Client: What surface of the target does this antibody Fv cover?

Consultant: A mostly helical patch on an anti-sigma factor antagonist from Actinomycetes, where hydrophobic side chains lie among charged ones. Structures and outcomes here are all computed: a prediction, not an assay, decides each verdict.

Client: These are the starting sequences.

Target: MTGDQAPAAEQLLRVESRRAGPAMVVTVAGEVDMFTAPRVEAAVGRALADPAVDVIVVDLTQVEFLDQAGLSALVTAHRAAQRQDEPLRVVVDHNRPVVRPLEITGLERVLALYYDVAEALGEPRGSGG

Binder: VH: QVQLQESGPGLVKPSETLSLTCTVSGFSVSDYNWHWVRQAPGKGLEWLGVITLRGRTYYNTPFTSRLTISVDTSKNQFSLKLSSVTAADTAVYYCARVDVMTLDHWGQGTLVTVSS VL: EIVLTQSPDFQSVTPKEKVTITCRASQSVDDSLHWYQQKPDQSPKLLIKHANTLASGIPSRFSGSGSGTDFTLTINSLEAEDAATYYCQQALSGRVTFGQGTKLEIK

Predicted starting complex, target first:
């Protein structure tokens, strides 16, 4: 990528990480494609490298577009987590395009899928909803 | 051990509906996503579609108007119907399971011939 | 749609030789490229998953390599039972696609 081709990648995708006890929550918003997927991979890679992190939660509920590069980033993250015996937990919104490729590939069976972050973290229902 | 077995008529007349059933043993049909793949004589593998453990279907583009995949959990089976068949639909039909991108279990295949 | 193109379409091979089959993807699939073996009148059998990982029960003479768009299946010291058609496969496009196949026959 040269400077004249630099679309505002950070404005097409936002990736934020936060600690939640022994968990790292990586929140992804916007479009995950060949230009933006490396930022998702990097965030998950940093979480995997952190010895204080037991659980990684990838929150995809605000992803509006996921192509094959985005799915490849999730597969890469999943395989990296398996090598460290740390399960990858993935939060999705039923009405987003993320669901179809997960279902076709069977990844929804090996990823622990959740529909909100609190559930993925094991937080009690009714903790102020 | 997961086993998959296709069954159905081996001969179908043009313009009629091809109907096949895959019987699953070793796992509940409700626990996995189930695919249909076909192979015309002397040709390569062609993906038809999938039914997911949540009951959603996704079909390969050329088949969206003619293909129906369904599941019968009480019989631990899933099925394929392909309407308005022609000689071009003559093929060996396979049912298969997907696990993380791979088709890791296949039925033995059943030849369906479309002929008058 | 991701198109997988295999090479060669057909190869006559001699036992004990090293055999190489290639698959090229029209777009990157990272390491999510899988190989199947189909012997005459049999179902396909998963051979290599995720570019380089042998499926359960597959002999070690088989290996896979590659990443992105260019992938290779290698058979070290071919055996007569390896005469078959080999397919590469991906599922990253939100649908499953296969290469056109590479047929190996024993000379």
């Amino acid at each position: 990528m040269t400077g004249d081709q630099a679309p505002a990648a950070e404005q097409l995708l936002r990736v934020e990480s936060r600690r939640a006890g022994p968990a790292m929550v990586v929140t992804v918003a916007g479009e995950v494609d060949m230009f933006t997927a490396p930022r998702v991979e990097a965030a998950v890679g940093r979480a995997l490298a952190d010895p204080a992190v037991d659980v990684i939660v990838v929150d995809l509920t605000q992803v509006e577009f996921l192509d094959q590069a985005g799915l490849s980033a999730l597969v890469t993250a999943h395989r990296a987590a398996q090598r460290q015996d740390e399960p990858l937990r993935v939060v999705v919104d039923h009405n987003r395009p993320v669901v179809r490729p997960l279902e076709i590939t069977g990844l929804e069976r090996v990823l622990a899928l959740y529909y909100d972050v609190a559930e993925a973290l094991g937080e009690p229902r009714g903790s102020g909803g | 051990q997961v086993q998959l077995q296709e069954s159905g008529p081996g001969l179908v007349k043009p313009s009629e509906t091809l109907s096949l059933t895959c019987t699953v043993s070793g796992f509940s049909v409700s626990d996995y996503n189930w695919h249909w793949v076909r192979q015309a004589p002397g040709k390569g593998l062609e993906w038809l579609g999938v039914i997911t453990l949540r009951g959603r279907t996704y079909y390969n583009t050329p088949f969206t108007s003619r293909l129906t995949i369904s599941v019968d959990t009480s019989k631990n089976q899933f099925s394929l119907k392909l309407s308005s068949v022609t000689a071009a639909d003559t093929a060996v039909y396979y049912c298969a399971r997907v696990d993380v991108m791979t088709l890791d279990h296949w039925g033995q295949g059943t030849l369906v011939t479309v002929s008058s | 749609e991701i198109v997988l193109t295999q090479s060669p379409d057909f190869q006559s091979v001699t036992p004990k030789e090293k055999v190489t089959i290639t698959c090229r993807a029209s777009q990157s699939v990272d390491d999510s490229l899988h190989w199947y073996q189909q012997k005459p009148d049999q179902s396909p059998k998963l051979l290599i998953k995720h570019a380089n990982t042998l499926a359960s029960g597959i002999p070690s003479r088989f290996s896979g390599s590659g990443s992105g768009t260019d992938f290779t299946l290698t058979i070290n010291s071919l055996e007569a039972e390896d005469a078959a058609t080999y397919y590469c496969q991906q599922a990253l496009s939100g649908r499953v696609t296969f290469g056109q196949g590479t047929k190996l026959e024993i000379k």

Consultant: Binder residues carry HC or LC, for heavy or light chain, and are numbered sequentially along each chain. Unprefixed residues are the target's. Each variant builds on the best design so far, the reference, and is compared with it.

Client: Does D to L at LC position 31 strengthen binding?

Consultant: No, predicted binding gets far weaker. LC D31, in CDR-L1, forms a salt bridge with R79. Leucine has no charge to offer, a likely reason the variant has no reliable placement on the target.

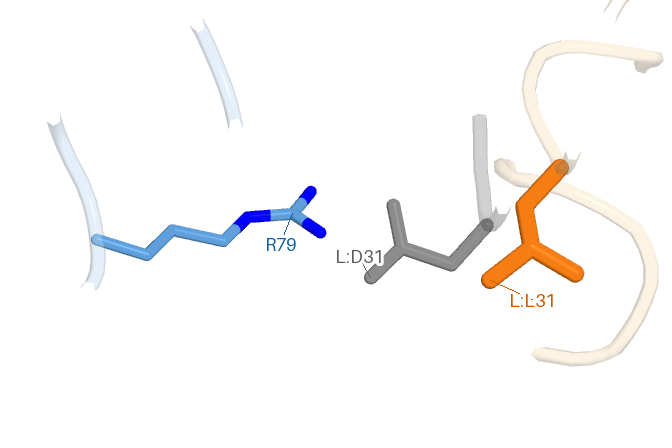
D to L at LC position 31 beside R79, with the old side chain gray, the new one orange and target residues blue. These views use one predicted model apiece and draw its polar contacts as dashes; only those that persist from model to model count as bonds in the text.

Client: Tighter or looser binding after S to P at LC position 28?

Consultant: Much looser, by prediction. LC S28 only grazes Q68, so contacts hardly explain why the docking becomes uncertain. Proline may distort the CDR-L1 backbone.

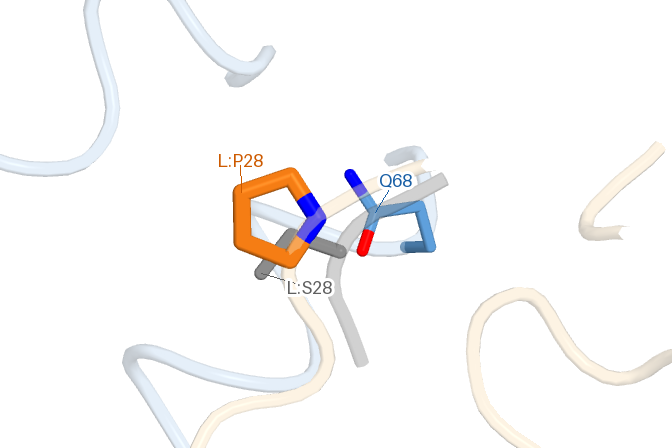
S to P at LC position 28, with Q68.

Client: How would binding shift if the HC took on N to S at position 33, T to S at 52 and V to I at 98?

Consultant: It is predicted to strengthen, and this becomes the reference. In CDR-H1, HC S33 keeps a hydrogen bond to the E103 backbone but drops one to E108. In CDR-H2, HC S52 adds a hydrogen bond to E103, while HC I98, in CDR-H3, rests against T105 as valine does. HC H35 and HC V50 gain contacts with I104. The loops may seat more closely, but no single mutation can take the credit.

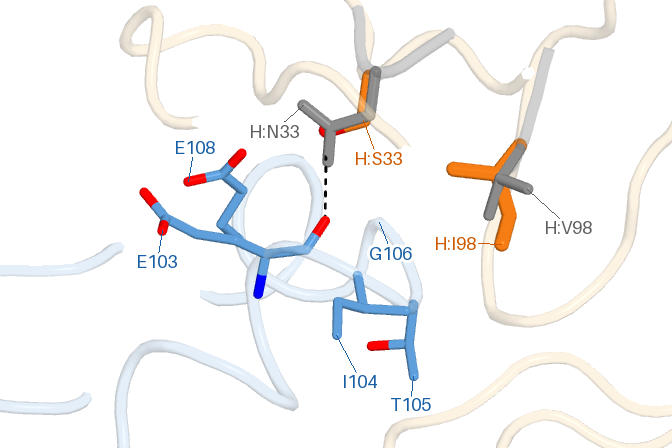
N to S at HC position 33 and V to I at 98, with E103, I104, T105, G106 and E108.

Client: Would you expect D to R at HC position 31, V to L at 50 and R to G at 56 to help engagement?

Consultant: No, they are expected to hinder it badly, leaving no convincing complex. In the reference, HC D31 brushes R109, HC V50 lies against I104 and HC R56 pairs with E103. Charge repulsion, crowding or the lost salt bridge could each contribute.

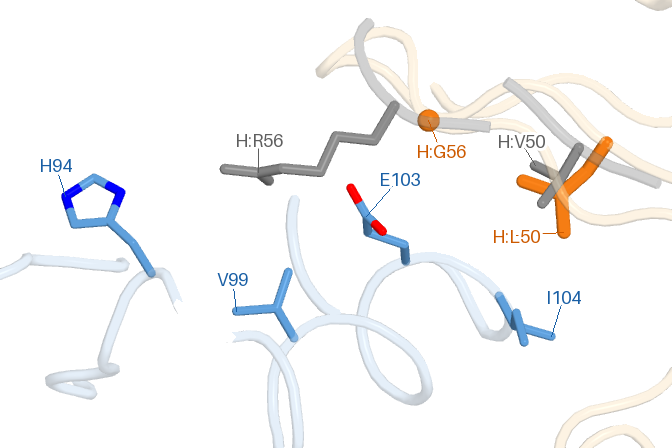
R to G at HC position 56 and V to L at 50, with H94, V99, E103 and I104.

Client: Does S to Q at HC position 52 strengthen binding?

Consultant: No, modelled binding gets far weaker. HC S52 sits against E103 and hydrogen-bonds to it. Glutamine is also polar but probably too long here, though its own contacts cannot be reliably assigned.

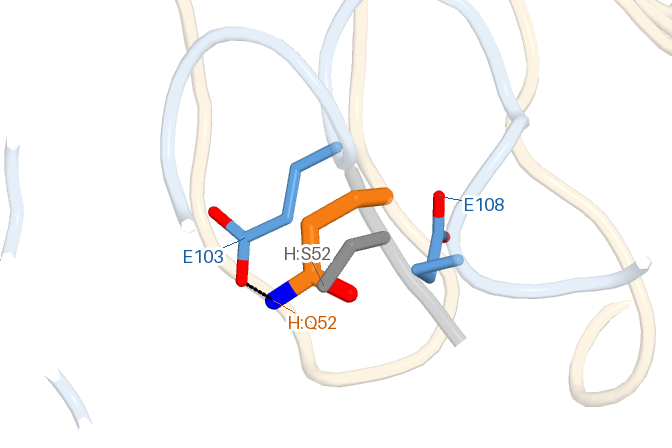
S to Q at HC position 52, with E103 and E108.

Client: Tighter or looser after S to T at HC position 52, I to V at 98 and M to G at 101?

Consultant: Far looser in the prediction, with no dependable binding geometry. Two mutations restore starting residues beside E103 and T105. The third strips the side chain from HC M101, which in CDR-H3 nestles against L71 and T105 and shares a backbone hydrogen bond with T105. Glycine could leave a cavity and loosen the loop, but its effect is not isolated.

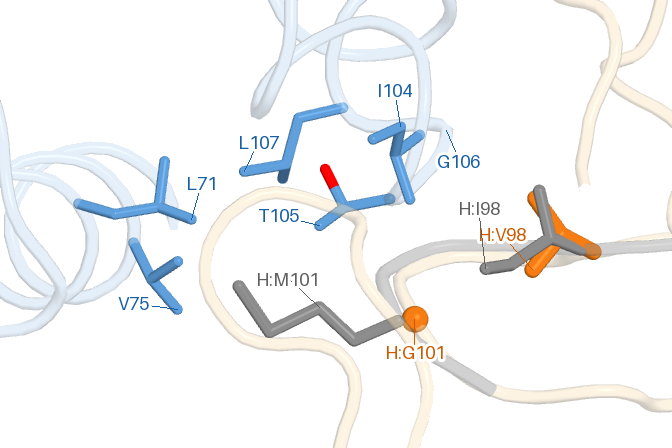
M to G at HC position 101 and I to V at 98, overlaid on the reference pose, with L71, V75, T105 and L107.

Client: How would binding shift with I to S at HC position 98?

Consultant: It is predicted to weaken sharply. HC I98 presses against T105, and with serine the binder finds no clear placement. A small polar group presumably cannot fill that space.

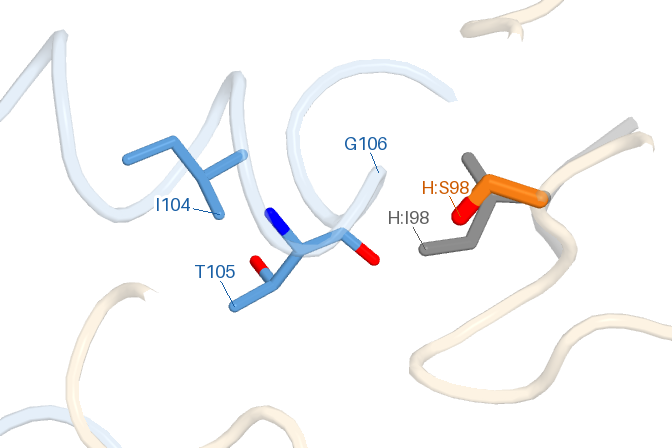
I to S at HC position 98, with I104, T105 and G106.

Client: Would you expect Y to L at HC position 32, R to F at 54 and Y to R at 59 to help?

Consultant: No, they are expected to hinder engagement. HC L32 touches R109 as the tyrosine does. HC F54 trades arginine's hydrogen bond to Y115 for contact with E103 and E108, and HC position 59 has no consistent partner either way. A nonpolar ring beside two carboxylates may be a poor match, though the other mutations could contribute.

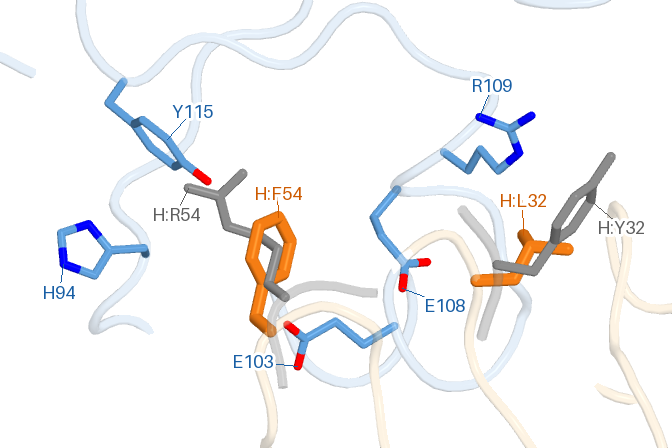
R to F at HC position 54 and Y to L at 32, with H94, E103, E108, R109 and Y115.

Client: Does L to S at LC position 92 strengthen binding?

Consultant: No, computed binding gets much weaker, and the docking is unresolved. LC L92, in CDR-L3, spans Q68, L71 and S72 on a helix. Serine is probably too small and polar to cover them.

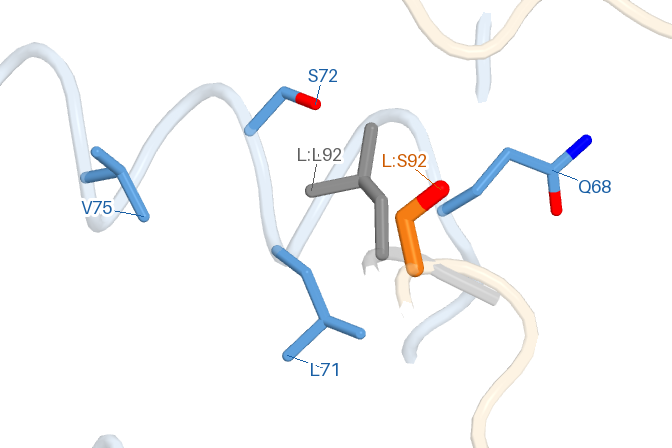
L to S at LC position 92, with Q68, L71, S72 and V75.

Client: Tighter or looser after M to Y at HC position 101?

Consultant: Much looser, as modelled. Methionine fits against L71 and T105, whereas tyrosine yields no trustworthy arrangement. The site seems to suit a flexible hydrophobic chain better than a broad, rigid ring.

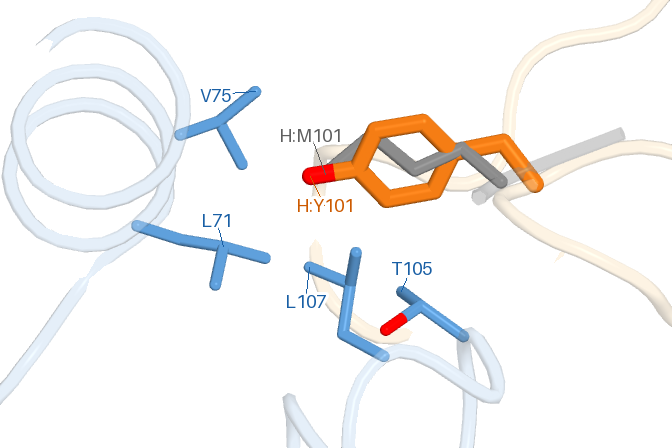
M to Y at HC position 101, with L71, V75, T105 and L107.

Client: How would binding shift with R to N at HC position 56?

Consultant: It is predicted to strengthen, making this the reference. HC N56 stays against E103, with a hydrogen bond replacing the salt bridge. Meanwhile, R109 gains a hydrogen bond to the HC D31 backbone and loses its salt bridge with HC D99. A compact polar partner may fit E103 better than a long charged one.

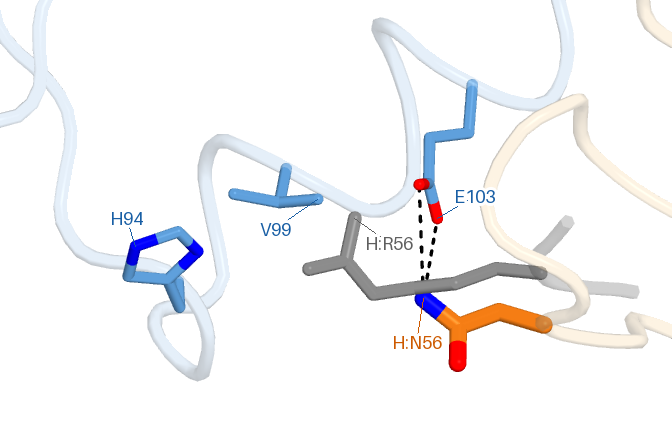
R to N at HC position 56, with H94, V99 and E103.

Client: Would you expect V to D at HC position 100 to help?

Consultant: Yes, it is predicted to help, and the mutation joins the reference. Both side chains touch V110 from CDR-H3. Elsewhere, HC M101 loses contact with L71, and LC H50 loses a hydrogen bond to R79. These contacts do not explain the gain.

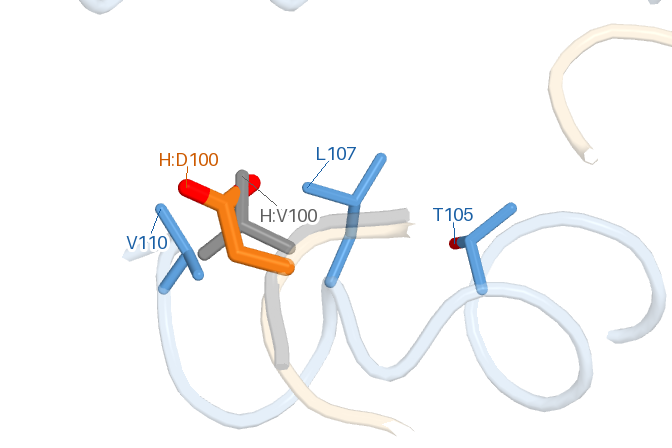
V to D at HC position 100, with T105, L107 and V110.

Client: Does Y to F at HC position 58 strengthen binding?

Consultant: No, predicted binding gets far weaker. This CDR-H2 ring still lies against R100 and I104, but loses both its hydrogen bond and its packing with E103. Since only the hydroxyl is removed, that bond appears important.

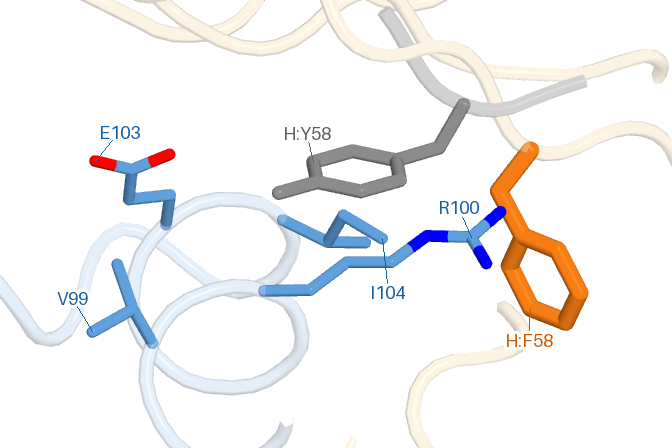
Y to F at HC position 58, with V99, R100, E103 and I104.

Client: Tighter or looser after D to Y at HC position 31, S to T at 52 and I to L at 98?

Consultant: Far looser, by prediction. HC Y31 keeps the backbone hydrogen bond to R109, but HC T52 lacks serine's bond to E103, and HC L98 retains T105 while losing G106. HC H35 and HC V50 also let go of I104. Small shape changes may unseat this region, though no one mutation can be blamed.

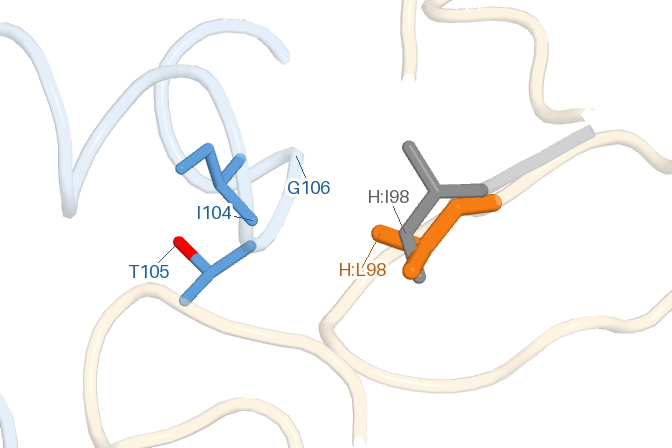
I to L at HC position 98, with I104, T105 and G106.

Client: How would binding shift with Q to Y at LC position 27?

Consultant: It is predicted to stay about the same, so the reference stands. LC Q27 hydrogen-bonds to Q68 from CDR-L1, while tyrosine only skims it, suggesting that this bond is dispensable.

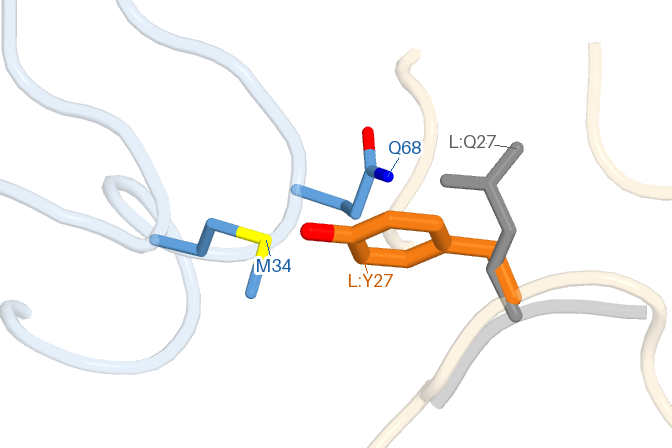
Q to Y at LC position 27, with M34 and Q68.

Client: Which design comes out best overall?

Consultant: The one with five HC mutations: N to S at position 33, T to S at 52, R to N at 56, V to I at 98 and V to D at 100. Its predicted binding is far better than the starting design's, and its interface is modelled with confidence.

Its sequence: VH: QVQLQESGPGLVKPSETLSLTCTVSGFSVSDYSWHWVRQAPGKGLEWLGVISLRGNTYYNTPFTSRLTISVDTSKNQFSLKLSSVTAADTAVYYCARIDDMTLDHWGQGTLVTVSS VL: EIVLTQSPDFQSVTPKEKVTITCRASQSVDDSLHWYQQKPDQSPKLLIKHANTLASGIPSRFSGSGSGTDFTLTINSLEAEDAATYYCQQALSGRVTFGQGTKLEIK

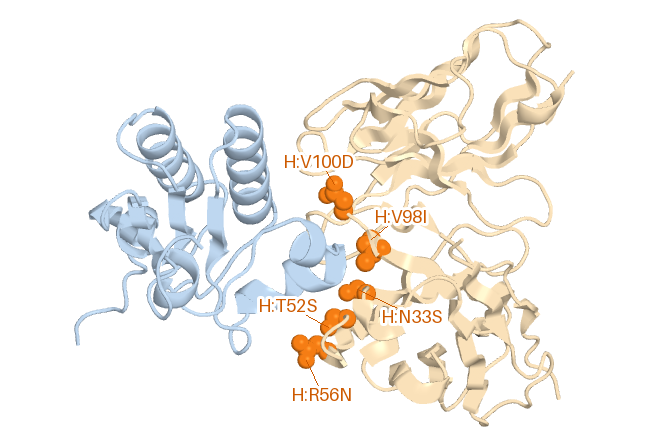
The whole final complex, with the target pale blue, the binder pale orange and side chains that differ from the start as orange spheres.

Client: So what does this target want from a binder?

Consultant: The predictions favor surrounding E103 with neutral hydrogen-bond donors: compact HC S33, HC S52 and HC N56, plus the hydroxyl of HC Y58. Alongside, they favor closely fitted hydrophobic side chains, with HC V50 on I104, HC I98 on T105 and G106, and HC M101 on T105 and L107. Aspartate is preferred to valine at HC position 100, for unclear reasons. The LC does best with leucine at 92, across Q68, L71 and S72, and an acid at 31, facing R79.

The predictions argue against removing that acid or the HC Y58 hydroxyl, shrinking HC I98 or LC L92 to serine, adding bulk at HC positions 52 or 101, and putting proline at LC position 28.